Minibinder designs against an alphaproteobacterial single-stranded DNA-binding protein

Target sequence: MIDNATFQIIGRIGNINTSDKVTRISLATDRPVKGEQDNWTTKTNWLSVTVFNEALRKRLKNSKVGKKGNKLIVQGSLQENNYEKNGETIYTTNLVAQDFDVIAFTSDSK

Starting binder, 66 residues: GEEEAFNQLVGLALIYLRQDGDPDDLRDFARDLYEVFQEEDDGAFTEDEEEFVEELVARVREALAQ

In silico complex, binder last:
Amino acid sequence: MIDNATFQIIGRIGNINTSDKVTRISLATDRPVKGEQDNWTTKTNWLSVTVFNEALRKRLKNSKVGKKGNKLIVQGSLQENNYEKNGETIYTTNLVAQDFDVIAFTSDSK
Amino acid sequence: GEEEAFNQLVGLALIYLRQDGDPDDLRDFARDLYEVFQEEDDGAFTEDEEEFVEELVARVREALAQ
Repeated sequence: MIDNATFQIIGRIGNINTSDKVTRISLATDRPVKGEQDNWTTKTNWLSVTVFNEALRKRLKNSKVGKKGNKLIVQGSLQENNYEKNGETIYTTNLVAQDFDVIAFTSDSK
Repeated sequence: GEEEAFNQLVGLALIYLRQDGDPDDLRDFARDLYEVFQEEDDGAFTEDEEEFVEELVARVREALAQ
């Protein structure tokens, strides 16, 4: 089977929150956008990635790894779980991590 | 907004159950989601955690009945 729905994000950790069964990583990515009168500015995209895998969550608990400002590369799957609410289909898509690596540590890691 | 964020958590709970999550743990998982996704400064969800948990569990069970 060659079906595939995956993502890759390179971004900096904004927030990271961990509990017993789940970790949420908020990743910031910047892109240039054209403003008024052809001025260029930067827009920050905030993307929430969810981690269920225990080994990955354990690595993120290391304060040097799961630190705000670290630049991560995250690979994972796009997962949809639509459901019905009051006769309306509610569309949900979640970013679920399968692996990550730290590609740049923040200078504020002290 | 808040409704969209809540809907995403319903989706995460459904994913959890499909990936070997124990349905009997759904309430505990809902508490984990609240802890991880509630931001104290912004108040992303209700301040009443039990209200959040009961609403999430009910919505997930309704979705599974489909």

The site on this single-stranded DNA-binding protein was a surface of strands and their connecting loops. In the starting model, binder helix 1 lay across target T50, F52, Q79, N81, Y83, N94 and V96. Helix 2 ran along the target stretch from N17 to R24, and helix 3 met target Y83 and K85. All structures and outcomes here were computed, and none was confirmed by experiment. Each design was made from the best design so far and compared with it.

Design 1. L12H, in helix 1, was predicted to be a large regression from the starting binder. The leucine had rested against target T50 and N94, and with histidine the complex could not be modelled reliably. A polar ring was presumably a poor substitute for a flexible hydrocarbon side chain there. L12 was retained.

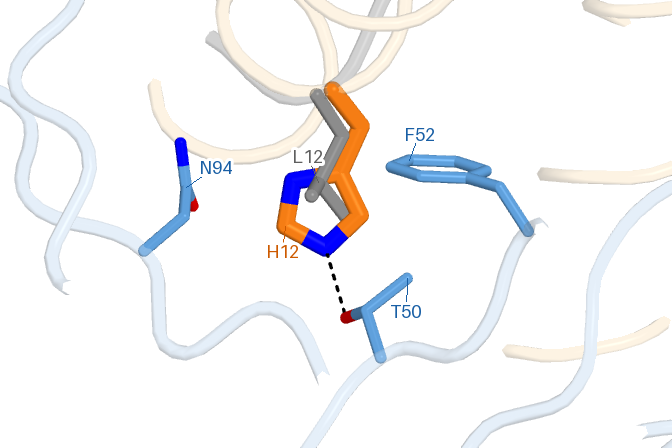
L12H beside target T50, F52 and N94, with the old side chain in gray, the new one in orange and target residues in blue. Throughout, dashed lines are the polar contacts of just the one model drawn; the text counts only contacts that most of the models share.

Design 2. F29L and Q38H, applied together to helix 2, yielded a tighter predicted binder. F29 had touched target K21 and F52, whereas the smaller leucine reached only K21. Position 38 had no lasting target contact in either form. Binder L12 now met target F52, binder L33 met target V22, and binder D42 formed a salt bridge with target R24. Removing the ring may have let the helices settle closer, although neither replacement was tested alone. Both were carried forward.

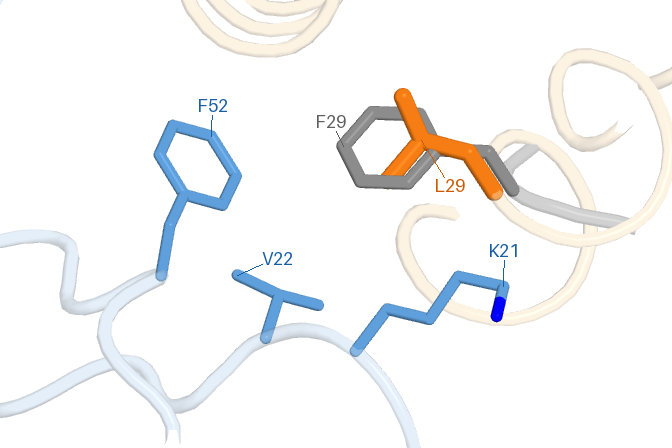
F29L with target K21, V22 and F52.

Design 3. With L12Q, the binder was expected to bind the target far less avidly. The leucine by then lay against target T50, F52 and N94, and glutamine left no trustworthy model of the complex. Together with the histidine result, this suggested that the patch needed a nonpolar partner, despite the threonine and asparagine lining it. L12 stayed.

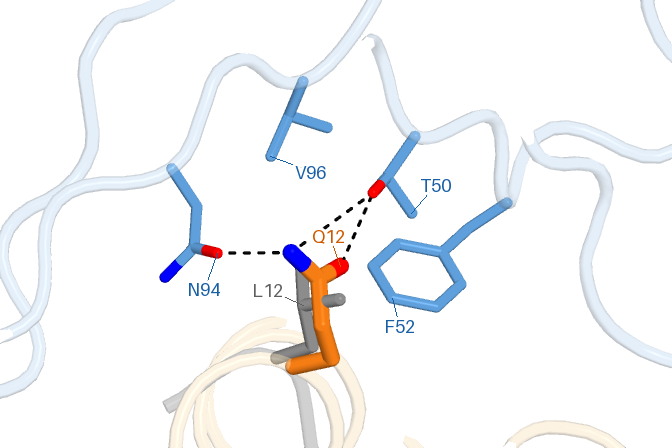
L12Q with target T50, F52, N94 and V96.

Design 4. Introduced together, D25T and A63N gave a predicted affinity that was essentially conserved. In a binder loop, T25 still touched target K21 but lacked the aspartate's salt bridge. In helix 3, N63 stayed against target Y83 and added a hydrogen bond to the backbone of target E84. Binder D42 lost its bridge to target R24, and binder Q66 left target E84. Gains and losses may have cancelled, and neither replacement was kept.

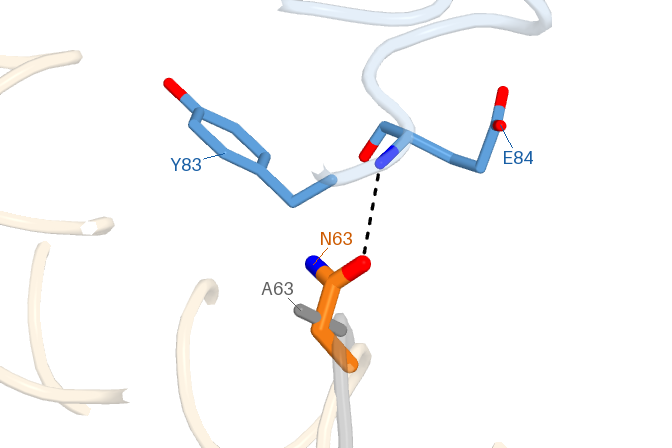
A63N with target Y83 and E84.

Design 5. When Y16W was made in helix 1, binding was predicted to be better. The tyrosine had touched target K21 and F52, while the tryptophan met only F52. Contacts between binder L14 and target N81, and between binder D42 and target R24, also disappeared. The broader indole ring may have covered the phenylalanine better, but the contacts alone did not explain the gain. W16 was carried forward.

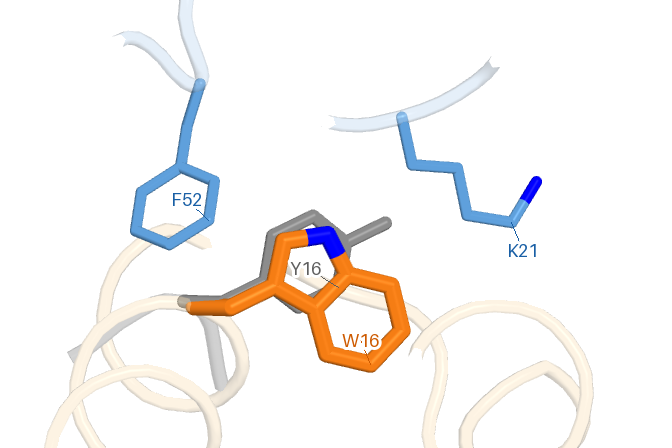
Y16W with target K21 and F52.

Design 6. Grafting V36T onto the best design so far loosened its modelled grip on the target. The valine, in helix 2, had nestled among target N17, S19, V22 and R24. Threonine retained only N17, and binder D32 lost its hydrogen bond to target S19. Because the two side chains have nearly the same shape, the likely cause was the exchange of a methyl for a hydroxyl that found no partner on the target. V36 stayed.

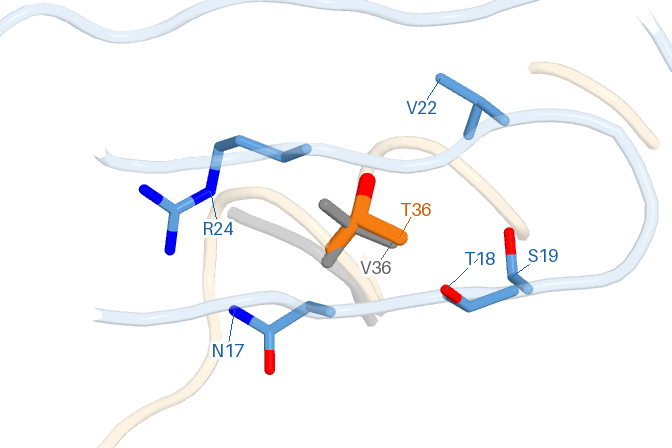
V36T with target N17, T18, S19, V22 and R24.

Design 7. L14H with F37Y brought no clear predicted change from the best design so far. Position 14, in helix 1, only grazed target N81 as either residue. In helix 2, Y37 remained against target R24 and used its hydroxyl to hydrogen bond with target T50. Binder Q8, however, lost its packing on target N94 and its bond to the backbone of target T93, which perhaps offset the new bond. Neither replacement was kept.

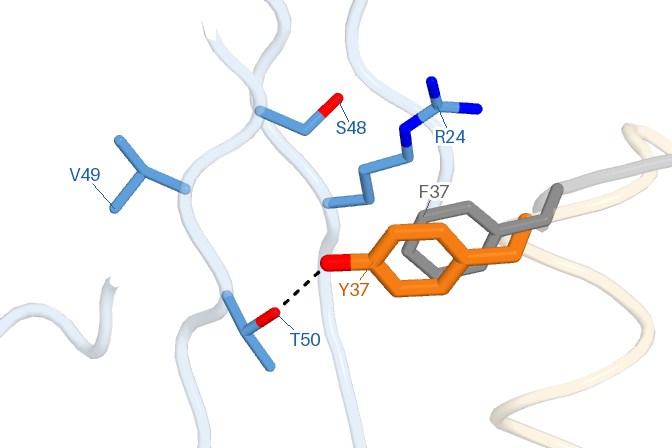
F37Y with target R24, S48, V49 and T50.

Design 8. L9M, G11S and Q19M, applied to helix 1, yielded a binder predicted to hold the target more tightly. G11 had hardly reached target N81 and N94, but serine fitted against target T92 and hydrogen bonded to both T92 and N94. M19 lay on target V96, a hydrophobic residue the glutamine had only brushed. Position 9 made no persistent target contact.

Binder L14 regained target N81, while binder I15 lost target F52 and binder Q8 lost contacts with target T93 and N94. The serine and M19 were both plausible contributors, though their effects were not separated. All three replacements were carried forward.

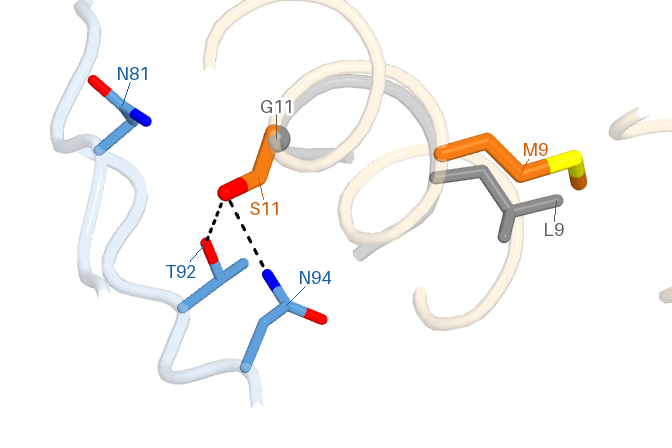
G11S and L9M with target N81, T92 and N94.

Design 9. With I15V, F37M and E39M, the binder was expected to bind less avidly. In helix 1, the shorter V15 kept target Q79 and V96 but traded N94 for F52. In helix 2, M37 still touched target R24, and M39 still touched target N17. Hydrogen bonds from binder R18 to target N81 and from binder Q66 to the target E84 backbone were lost. No one replacement could be blamed, and all were dropped.

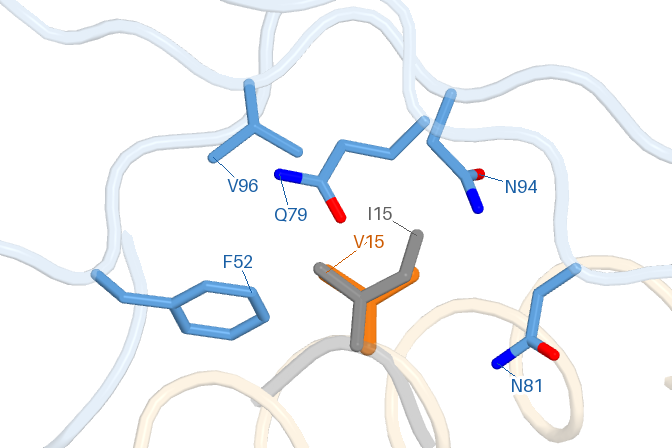
I15V with target F52, Q79, N81, N94 and V96.

Design 10. Introduced together, E39R, D41Y and R59M improved the predicted affinity. In helix 2, R39 kept the contact with target N17 and reached far enough to hydrogen bond with the backbone of target T18, while position 41 stayed off the interface. In helix 3, R59 had rested on target Y83, and the uncharged methionine met both Y83 and K85.

Binder N7 also gained a hydrogen bond to target K85, and binder L14 reached target Y83. Methionine plausibly suited the aromatic ring and the lysine's hydrocarbon stem, but the gain belonged to the set as a whole. All three were carried forward.

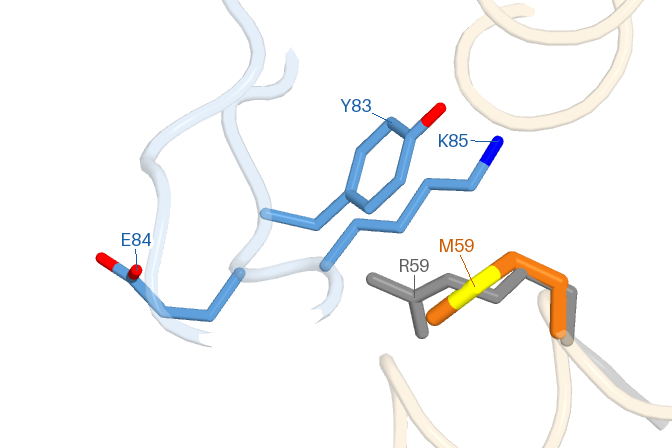
R59M with target Y83, E84 and K85.

Design 11. When E55R was made in helix 3, modelled binding was comparable to that of the best design so far. The glutamate had no regular target contact, and the arginine brought a positive charge near target K85. Binder E3 formed a salt bridge with that lysine, possibly offsetting the repulsion. Binder I15 gained target V96, and binder L14 lost target Y83. The replacement was not kept.

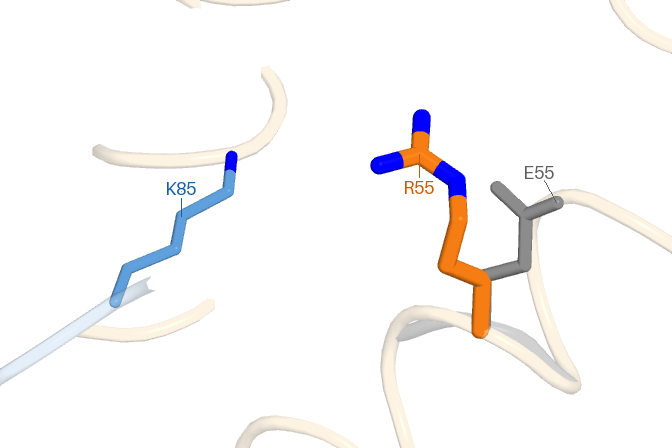
E55R with target K85.

Design 12. Grafting R18E, D42P and L56I onto the best design so far left its predicted grip about the same. In helix 1, R18 had only skimmed target Q79, E80 and N81, whereas glutamate hydrogen bonded to N81. Loop position 42 and helix 3 position 56 had no stable target contact before or after. The new bond may have been worth little in competition with water. None of the three was kept.

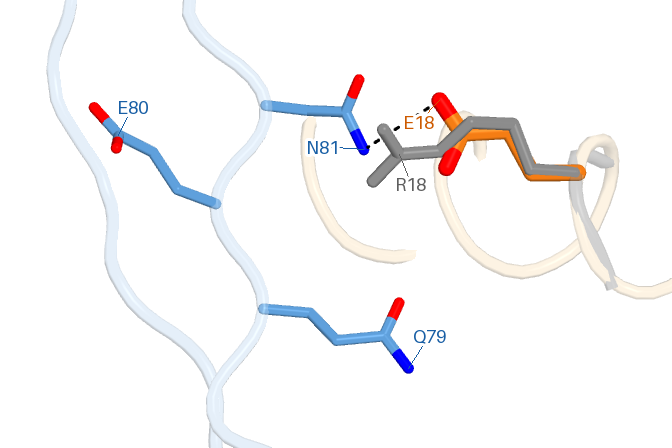
R18E with target Q79, E80 and N81.

Design 13. Q8A with F37M was predicted to be a regression from the best design so far. In helix 1, alanine could not make the glutamine's hydrogen bond to target N94. M37 again touched target R24, but binder E40 lost its salt bridge to that arginine, and binder R39 slipped off target N17. New contacts, including hydrogen bonds from helix 2 to target N17 and D20, apparently did not compensate. F37M had also been part of design 9, which made it a suspect, though it was never isolated. Both replacements were dropped.

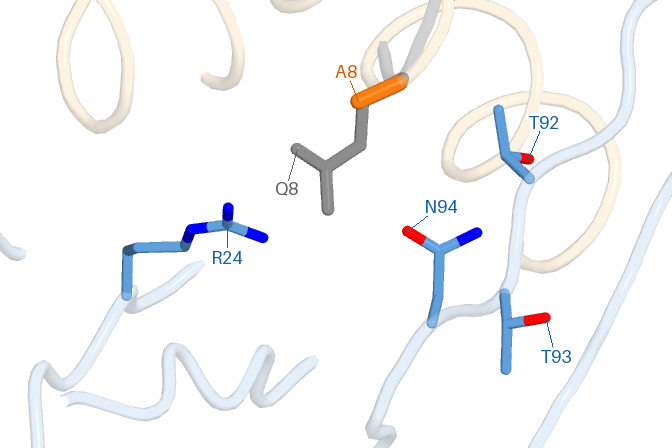
Q8A with target R24, T92, T93 and N94.

Design 14. R27L, applied to helix 2, yielded a predicted binder roughly equivalent to the best design so far. Neither arginine nor leucine engaged the target consistently, which probably explained why removing the charge mattered so little. R27 was retained.

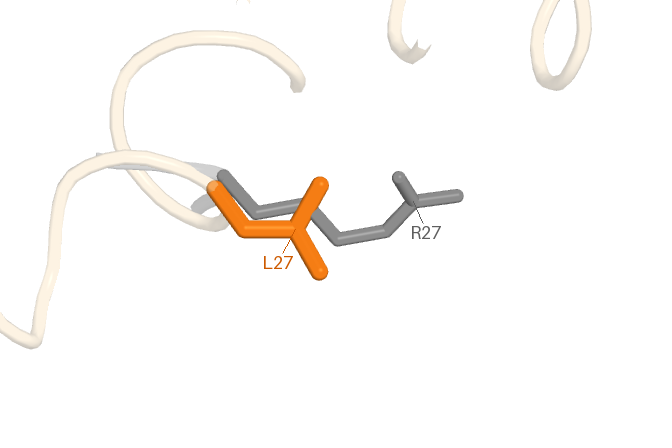
R27L, with no target residue near enough to be drawn.

Design 15. With W16I and V36L, the binder was expected to bind far less avidly. W16 had covered target F52, and V36 had fitted among target N17, T18, S19, V22 and R24. No dependable model of the new complex emerged. Isoleucine removed an aromatic surface and leucine may have crowded the valine's niche, so either or both could have been responsible. Both were dropped.

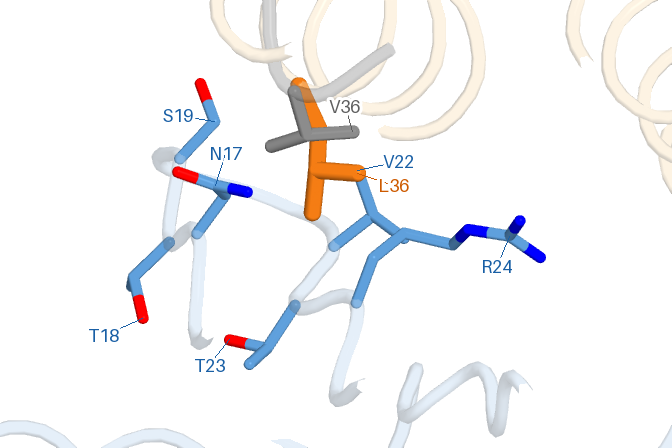
V36L laid onto the earlier design's pose, with target N17, T18, S19, V22, T23 and R24.

Design 16. Introduced together, I15L and Q66R compromised the predicted affinity. Like valine before it, L15 kept target Q79 but exchanged N94 for F52, and binder M19 lost target V96. At the binder's C-terminus, R66 touched target E84 without forming a salt bridge, and the glutamine's hydrogen bond to the E84 backbone was gone. Either change could have accounted for the decline, and neither was kept.

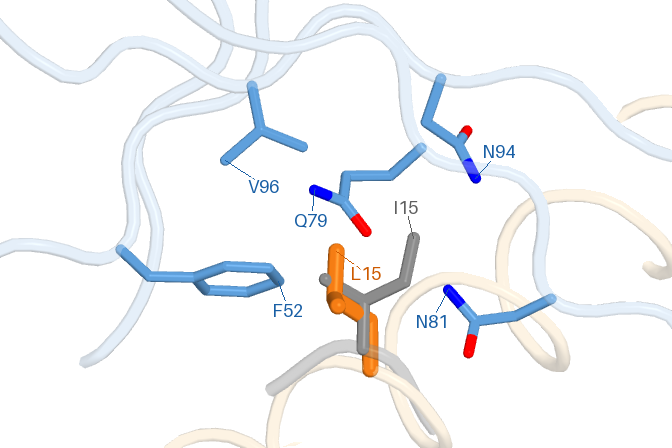
I15L with target F52, Q79, N81, N94 and V96.

Design 17. When V10M, E35L and Q66H were made, binding was predicted to be poorer. In helix 1, M10 lay against target Y83 as valine had. In helix 2, L35 could not replace the glutamate's hydrogen bond to target S19, and the terminal H66 lost hold of target E84. Bonds from binder S11 to target T92 and from binder D32 to target S19 also disappeared. These polar losses probably outweighed new contacts at binder Q8 and V36. All three replacements were dropped.

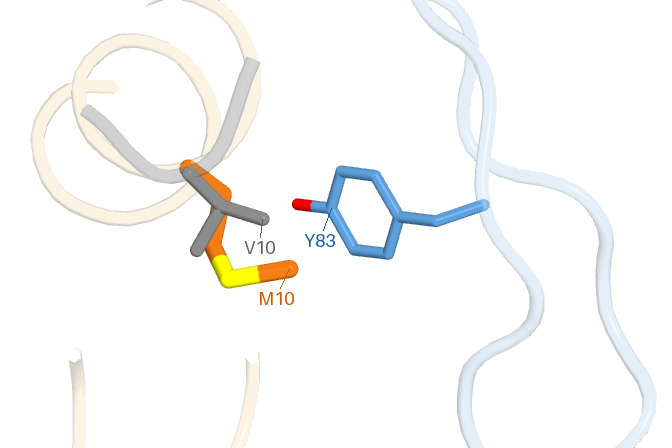
V10M with target Y83.

Design 10 was the best overall and was predicted to bind far better than the starting binder, with a confidently modelled interface. It carried L9M, G11S, Y16W, Q19M, F29L, Q38H, E39R, D41Y and R59M.

Final binder: GEEEAFNQMVSLALIWLRMDGDPDDLRDLARDLYEVFHREYDGAFTEDEEEFVEELVAMVREALAQ

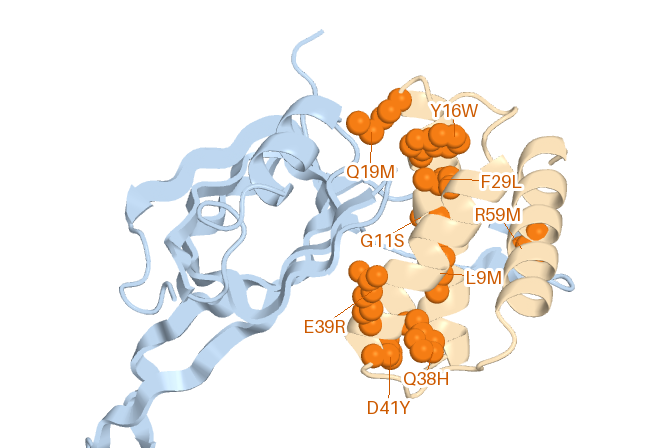
The whole final complex, with the target in pale blue, the binder in pale orange and side chains that differ from the start as orange spheres.

The predictions favored a nonpolar core with polar contacts around it. The clearest evidence came from single replacements: leucine at binder position 12 against target T50, F52 and N94, tryptophan at 16 against target F52, and valine at 36 among the target residues from N17 to R24. Polar side chains at 12 and 36 were the main things to avoid.

Support for the other positions came from combined replacements and was less certain. The predictions favored a small hydrogen-bonding serine at binder position 11 for target T92 and N94, methionine at 19 for target V96, leucine at 29 beside target K21, arginine at 39 for the target T18 backbone, and methionine at 59 against target Y83 and K85. They also favored keeping binder I15, a ring at 37 against target R24, and the hydrogen bonds of binder Q8, E35 and Q66 to target N94, S19 and E84, respectively. Replacements at peripheral binder positions such as 27 and 55 offered no predicted benefit.